Student: The target is a UPF0033 domain-containing protein from Bacillota: MEIKIDLTGEVCPVPLWRVQEELKKLQPGDKITVITDFSRSVRNIVDLAVRLKYEYDLEEISPGIWEVSVIKG
The starting design is an 85-residue minibinder: SVRERFMERIRRKPESEQRRIFRAIGRFAEELVRRGVTEKREALRVVRELLRDEPEALAVLEEFLRAMPEEEFKDLIEEFIRMAQ

Predicted complex (target, then binder):
Amino acid sequence: MEIKIDLTGEVCPVPLWRVQEELKKLQPGDKITVITDFSRSVRNIVDLAVRLKYEYDLEEISPGIWEVSVIKG
Amino acid sequence: SVRERFMERIRRKPESEQRRIFRAIGRFAEELVRRGVTEKREALRVVRELLRDEPEALAVLEEFLRAMPEEEFKDLIEEFIRMAQ
């Protein structure tokens, strides 16, 4: 299962906190994808994935707009 | 958790109010890290000082902190430190 959330316009701590709450609801193998226009949120979400040892991917899909994905392990 | 309940309550507010509250949380987090605050009582003093001119955001954050168990607060501070790096 994959859920997608548009968090453009949101800044710390909202994007990170939203990802944490959704990950609790997901099952192993499920994916959350976030769209954000705040680069620090990208870093914070990737840092979370690394700490949890979850796979992640990120892509700048247009100038200043990032798509960050985390797969629950 | 107290954070989950507060996130839900904040999301029911108008968007402009949500943004103000979340920006206040961000400023508060930066200030706690800058001052090295690790205790809830001290954090309550900081939030009252920092947000004295923003009574609605102050009321929300003060209720948030008062409701939060000390153990959850310590996890929150560790998270704020990580975000600041």
Where do they meet?

Tutor: Around the target helix carrying P13, V14 and W17, beside the loop from T8 to C12. Binder R3, M7, F64, L76 and F80 surround W17, while binder F22 and I25 cover target V14 and P13. All structures and outcomes here are computed, not measured.

Student: In the first round, would binding suffer with R3F and R11Q?

Tutor: Yes, it is predicted to suffer. Binder R3 originally lies against target W17 and hydrogen-bonds to Q20, while binder R11 sits near the target's like-charged R18. Phenylalanine cannot make that hydrogen bond, but the variant has no reliable pose, so the cause is uncertain. The starting design stays.

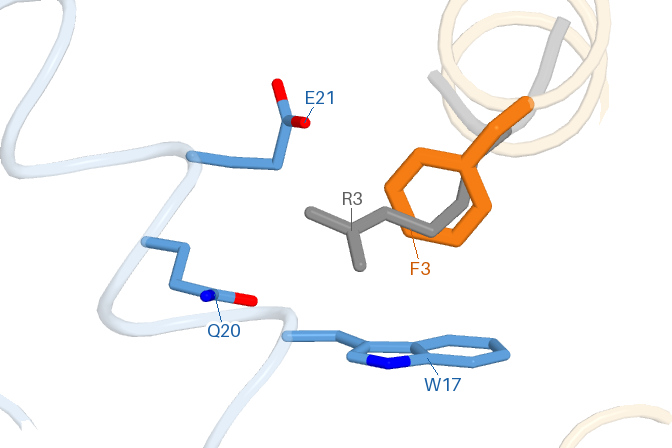
R3F beside target W17, Q20 and E21, with the old side chain gray, the new one orange and target residues blue. Only one of the repeated predictions is pictured each time, with dashes for its possible hydrogen bonds; the text counts only contacts that most of the models share.

Student: Is E30Q likely to make the binder stickier?

Tutor: Yes, it is predicted to be stickier. In helix 2, E30 has no lasting contact, whereas glutamine grazes target V11 and C12, and binder I25 gains contact with V14. A neutral amide may suit this nonpolar patch better than a charge. This becomes the running best.

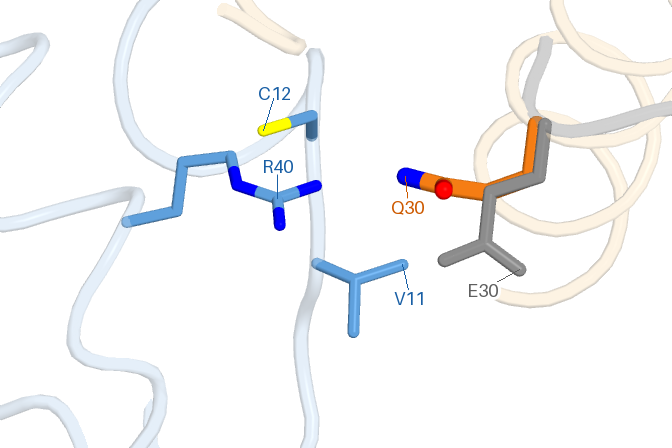
E30Q near target V11, C12 and R40, with the old binder laid onto the new pose.

Student: How's binding affected by R3I with F80Q?

Tutor: Very negatively, in the prediction. Binder R3 and F80 both rest on target W17, and F80 also covers P13. No dependable pose emerges. Disturbing two of the tryptophan's neighbors may be too much, though neither mutation can be blamed alone. The pair is dropped.

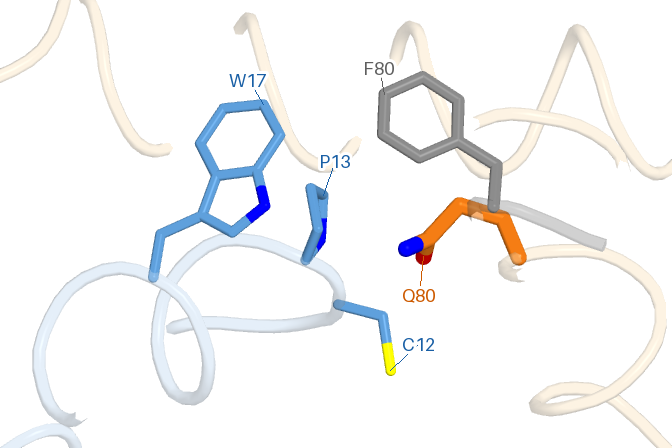
F80Q with target C12, P13 and W17.

Student: Would binding suffer with F22Y?

Tutor: No, it is expected to hold steady. In helix 2, tyrosine keeps phenylalanine's contact with target V14 and also reaches R18. The shared ring probably does the work, and the running best keeps F22.

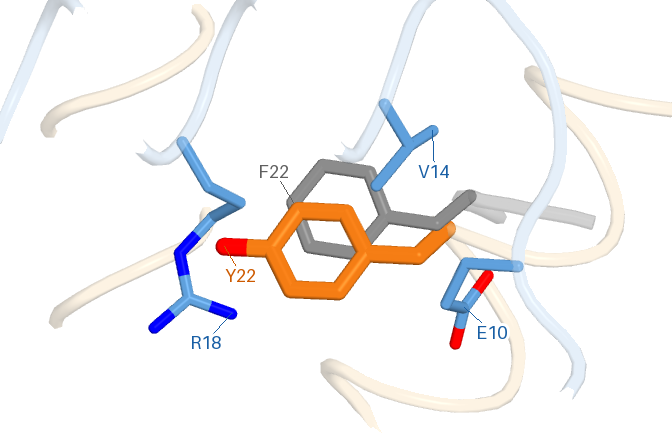
F22Y with target E10, V14 and R18.

Student: Are F22R and Q30W likely to make it stickier?

Tutor: No, it is modelled as far less sticky. Binder R22 still meets target V14 and adds a salt bridge to E10, but W30 loses glutamine's light touch on the target loop. Binder I25 also leaves V14. The new charge pair apparently cannot make up for poorer packing, and neither mutation stays.

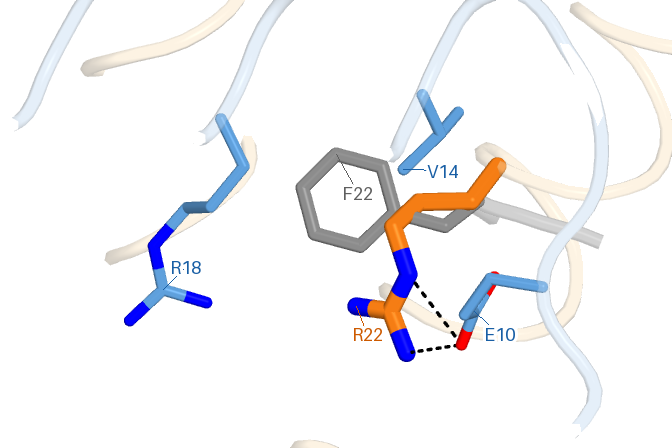
F22R with target E10, V14 and R18.

Student: How's binding affected by F80Q with A84M?

Tutor: Very positively, by prediction. In helix 5, Q80 gives up phenylalanine's contact with target W17, keeps P13, and fits against C12, hydrogen-bonding to its backbone. Binder A84 only brushes target R40, whereas M84 makes a backbone hydrogen bond to it. These bonds may anchor the helix, though the credit cannot be divided. F80Q fares very differently beside R3I, so context matters. Both mutations join the running best.

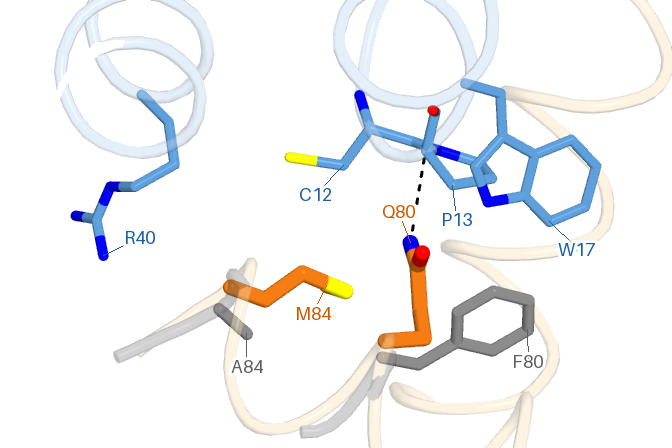
F80Q and A84M with target C12, P13, W17 and R40.

Student: If R3I and R11S were made, would binding suffer?

Tutor: Yes, predicted binding weakens. In helix 1, isoleucine preserves arginine's contact with target W17. Binder R11, however, now lies against target R18 and forms salt bridges with E21 and E22, and serine loses all of this. Its short reach plausibly explains the decline, and the pair is discarded.

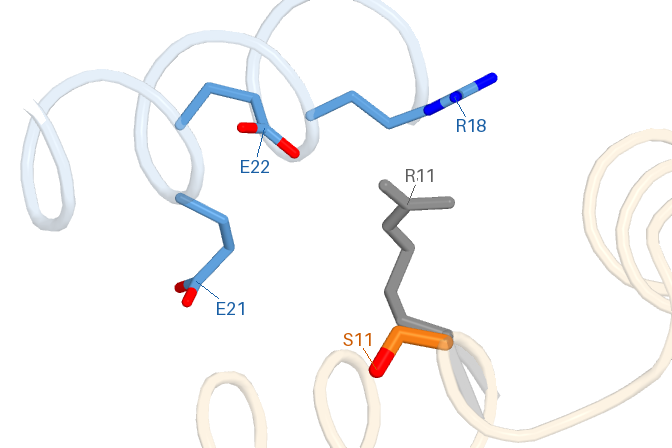
R11S with target R18, E21 and E22.

Student: Are G26R and L76R likely to make it stickier?

Tutor: No, expect it to be much less sticky. Binder G26 sits just against the target from V11 to V14, and binder L76 rests on W17. The variant has no trustworthy pose. Arginine may crowd the first site and bury a charge at the second, and neither is kept.

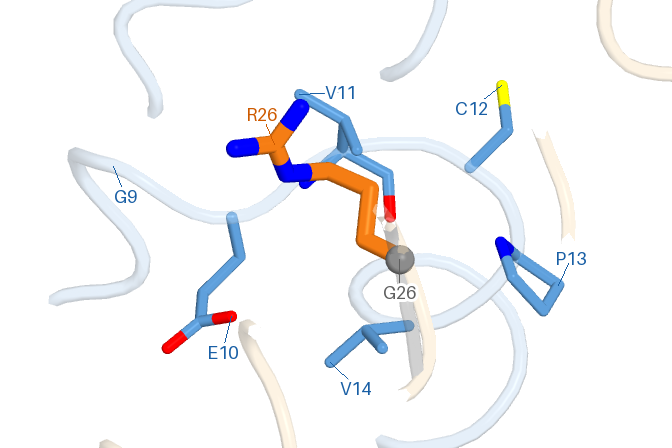
G26R against target G9 through V14, with the variant laid onto the earlier design's pose.

Student: How's binding affected by E4S and F6M?

Tutor: Positively, as modelled. In helix 1, E4's salt bridge to target K24 gives way to serine hydrogen bonds with E21 and K24. Binder M6 skims target W17, where F6 has no steady contact, and binder R3 gains bonds to Q20 and E21. Removing an acid near target E21 may help, but neither mutation is tested alone. Both enter the running best.

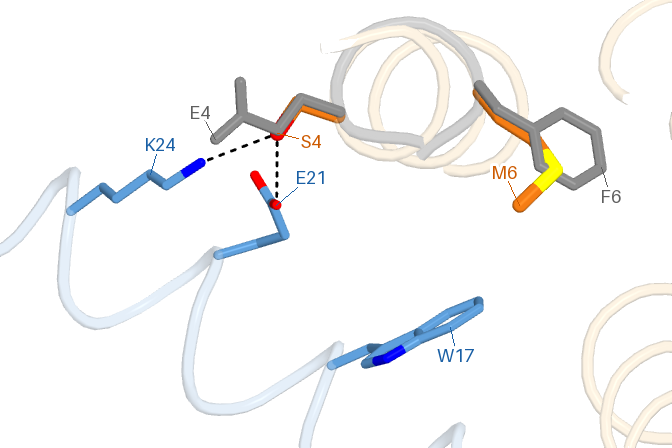
E4S and F6M with target W17, E21 and K24.

Student: Would binding suffer from F22Y on this background?

Tutor: No, computed binding is about the same. Either ring lies against target V14 and R18. Binder I25 gains contact with W17, while binder R11 and R23 lose some packing. The hydroxyl again offers no clear benefit, so F22 stays.

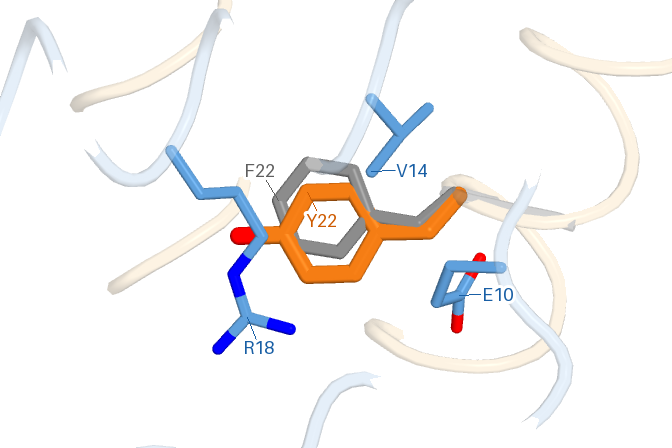
F22Y beside target E10, V14 and R18.

Student: Are R11M and I25V likely to make it stickier?

Tutor: No, predicted stickiness is essentially unchanged. Binder M11 loses arginine's salt bridge to target E22, but packs along R18, E21 and E22 without bringing a positive charge near R18 and K25. The smaller binder V25 holds target V14 and releases P13. Gains and losses may cancel, and the running best stands.

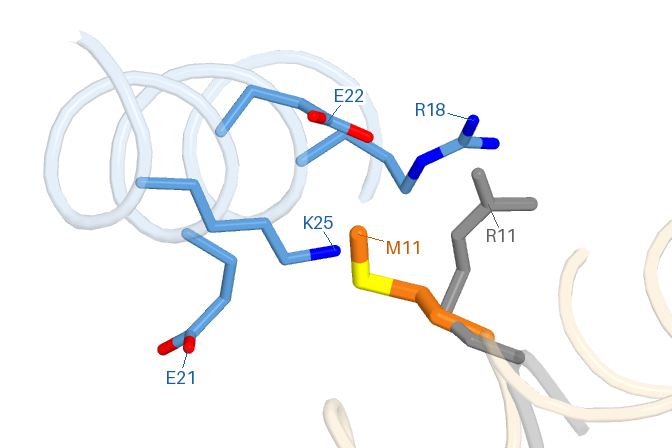
R11M with target R18, E21, E22 and K25.

Student: How's binding affected by A29I and Q85W?

Tutor: The prediction is strongly negative. Binder A29 fits against target P13, and isoleucine reaches W17 as well. At the binder's tail, Q85 has a backbone hydrogen bond to target R43, while tryptophan finds no stable contact. Crowding at 29 or a loosened tail could be responsible. Both mutations are dropped.

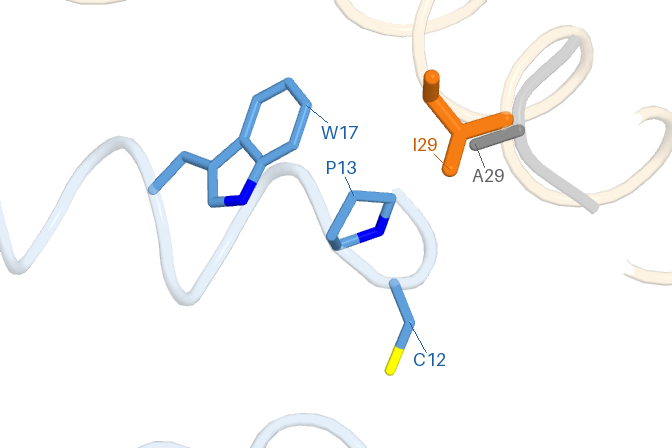
A29I with target C12, P13 and W17.

Student: Would binding suffer with R23H and L76A?

Tutor: Yes, it is expected to. R23, in helix 2, hydrogen-bonds to the backbone of target T8 and G9 and forms a salt bridge with E10. Histidine manages only a backbone hydrogen bond to E10. Alanine at binder 76 loses leucine's contact with target W17. Both replacements seem too short, and neither stays.

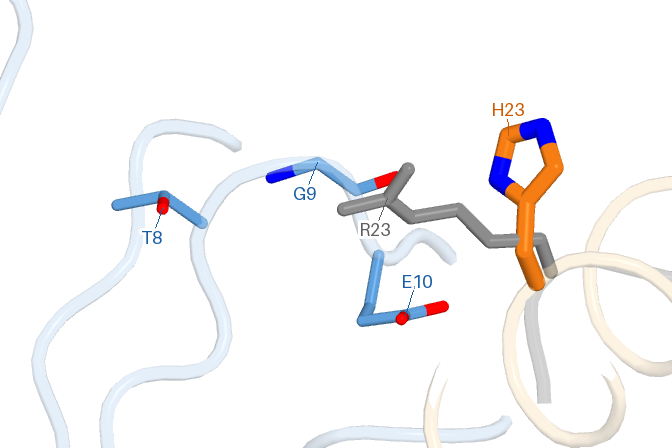
R23H with target T8, G9 and E10.

Student: Are R11A and F22L likely to make it stickier?

Tutor: No, less sticky is the prediction. Binder A11 loses arginine's contacts with target R18 and E22, and binder L22 keeps V14 but no longer reaches R18. Uncovering that stretch of target helix may be the cost. The running best is unchanged.

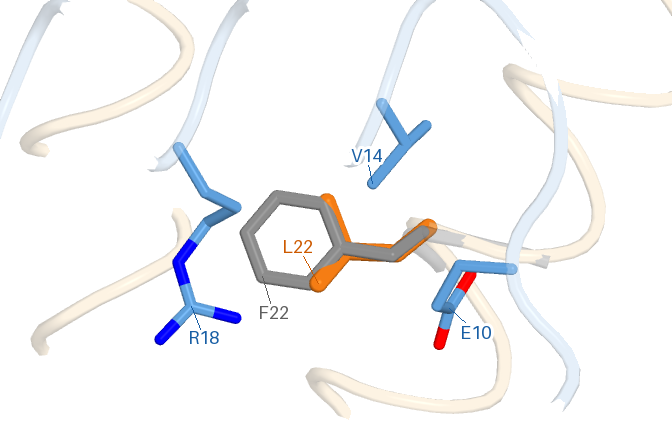
F22L with target E10, V14 and R18.

Student: How's binding affected by G26L and L76M?

Tutor: Modelled binding falls sharply, with no convincing pose. Methionine is a mild substitute for leucine against target W17, so suspicion falls on binder 26, where glycine leaves room for target V11 through V14. Charged and nonpolar replacements both fare badly there, suggesting a lack of space, although each comes with a mutation at 76. G26 and L76 remain.

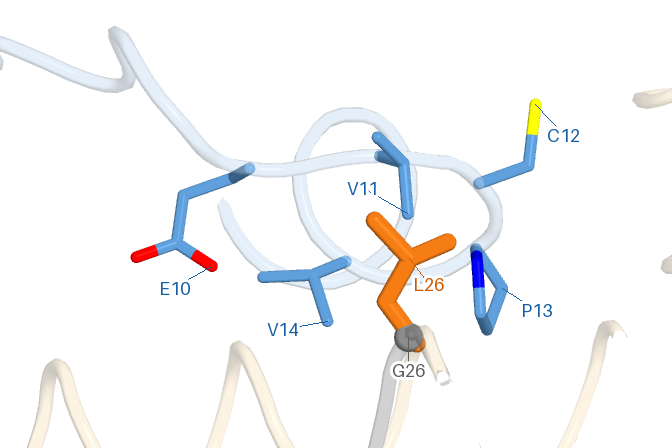
G26L against target E10 through V14, with the variant laid onto the earlier design's pose.

Student: If R11D and R23Y were made, would binding suffer?

Tutor: Yes, according to the prediction. Binder D11 only grazes target K25, losing the salt bridge to E22. Binder Y23 merely brushes target G9, losing arginine's bonds to the loop. Neither can pair with a target glutamate as arginine does, which probably matters. Both arginines stay.

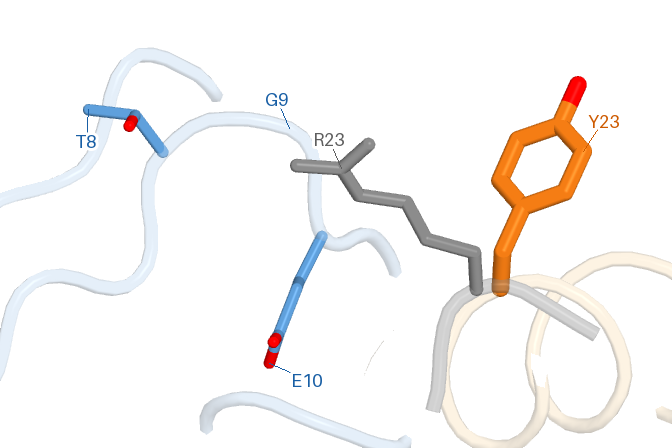
R23Y with target T8, G9 and E10.

Student: Are E79F and Q80D likely to make it stickier?

Tutor: No, it is predicted to be far less sticky. Binder E79 now just skims target W17, and phenylalanine settles on L16 instead. Binder D80 keeps target P13 but loses the packing and hydrogen bond at C12. Unlike glutamine, a charged aspartate side chain cannot donate a hydrogen bond, which may contribute. The pair is set aside.

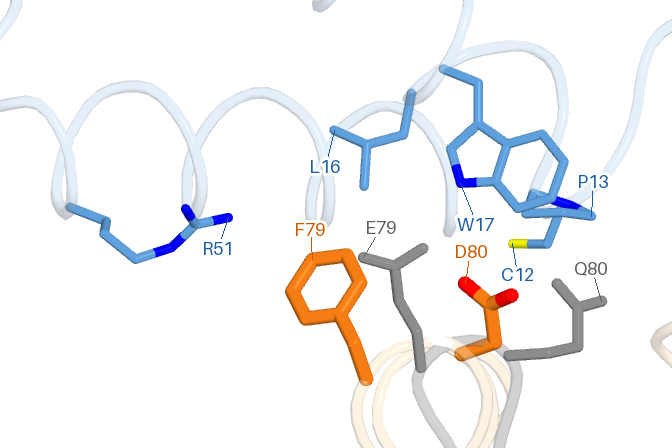
Q80D and E79F with target C12, P13, L16, W17 and R51.

Student: How's binding affected by E79W alone?

Tutor: Negatively, as computed. Tryptophan trades glutamate's faint contact with target W17 for packing against R51. Binder M6 and F64 gain contact with W17, while binder R11 stops packing against R18. These contacts do not readily explain the decline. E79 stays.

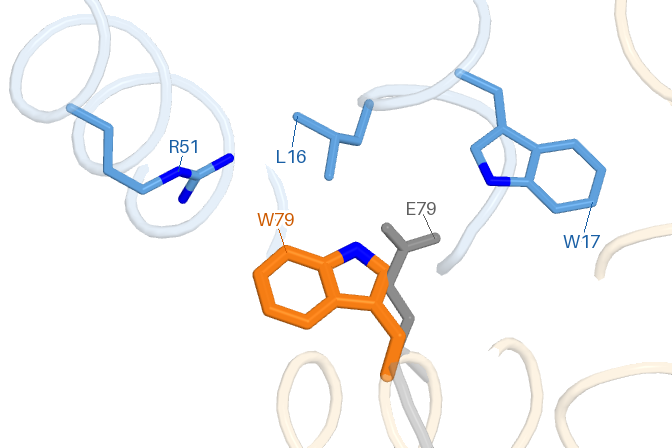
E79W with target L16, W17 and R51.

Student: Would binding suffer with Q30M and Q80L?

Tutor: Yes, predicted binding drops. Binder M30 loses glutamine's contact with target V11, and binder L80 retains P13 but loses C12, including the backbone hydrogen bond. The loop's side chains look greasy here, yet its backbone seems to favor a polar partner. Both glutamines stay.

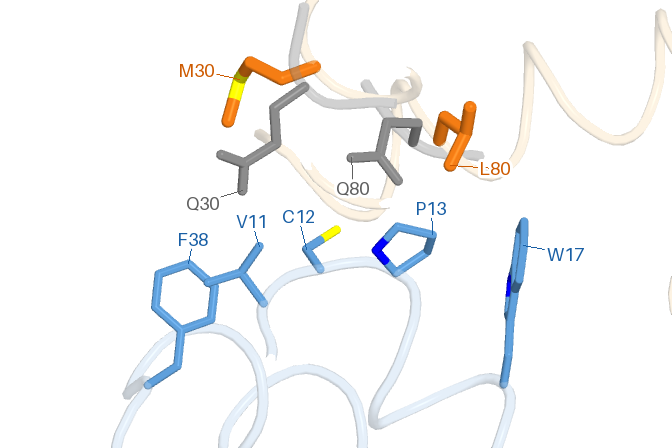
Q80L and Q30M with target V11, C12, P13, W17 and F38.

Student: Which design comes out best overall?

Tutor: The one carrying E4S, F6M, E30Q, F80Q and A84M, which is predicted to bind far better than the start, with a confidently modelled interface: SVRSRMMERIRRKPESEQRRIFRAIGRFAQELVRRGVTEKREALRVVRELLRDEPEALAVLEEFLRAMPEEEFKDLIEEQIRMMQ

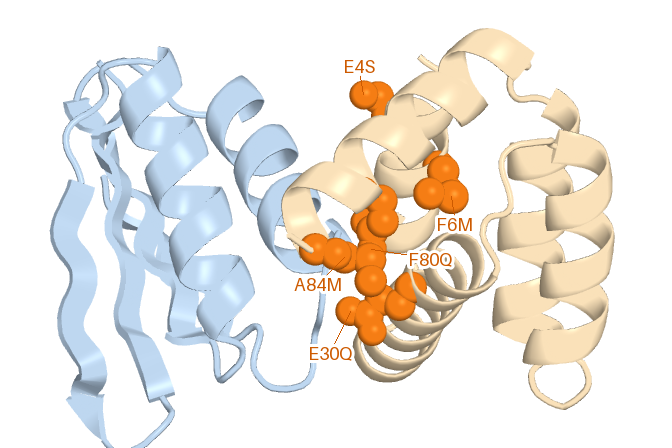
The final complex, with the target pale blue, the binder pale orange and side chains that differ from the start as orange spheres.

Student: What does this target want from a binder?

Tutor: The predictions favor nonpolar cover for target P13, V14 and W17, supplied by binder M7, I25, A29, L76, M83 and an aromatic ring at 22, either phenylalanine or tyrosine. Around that core they favor well-placed polar groups: glutamines at 30 and 80 beside target V11 and C12, arginine at 23 for target T8 to E10, and serine at 4 with R3 near target E21. Binder 11 appears to need length, from arginine or methionine, while the tail holds target R40 and R43 through backbone hydrogen bonds.

They disfavor added bulk at binder 26 and 29, aromatic rings at 79, short side chains at 11 and 76, and aspartate or leucine at 80. Most of these preferences come from paired mutations, so they are less certain than the single changes at 22, 30 and 79.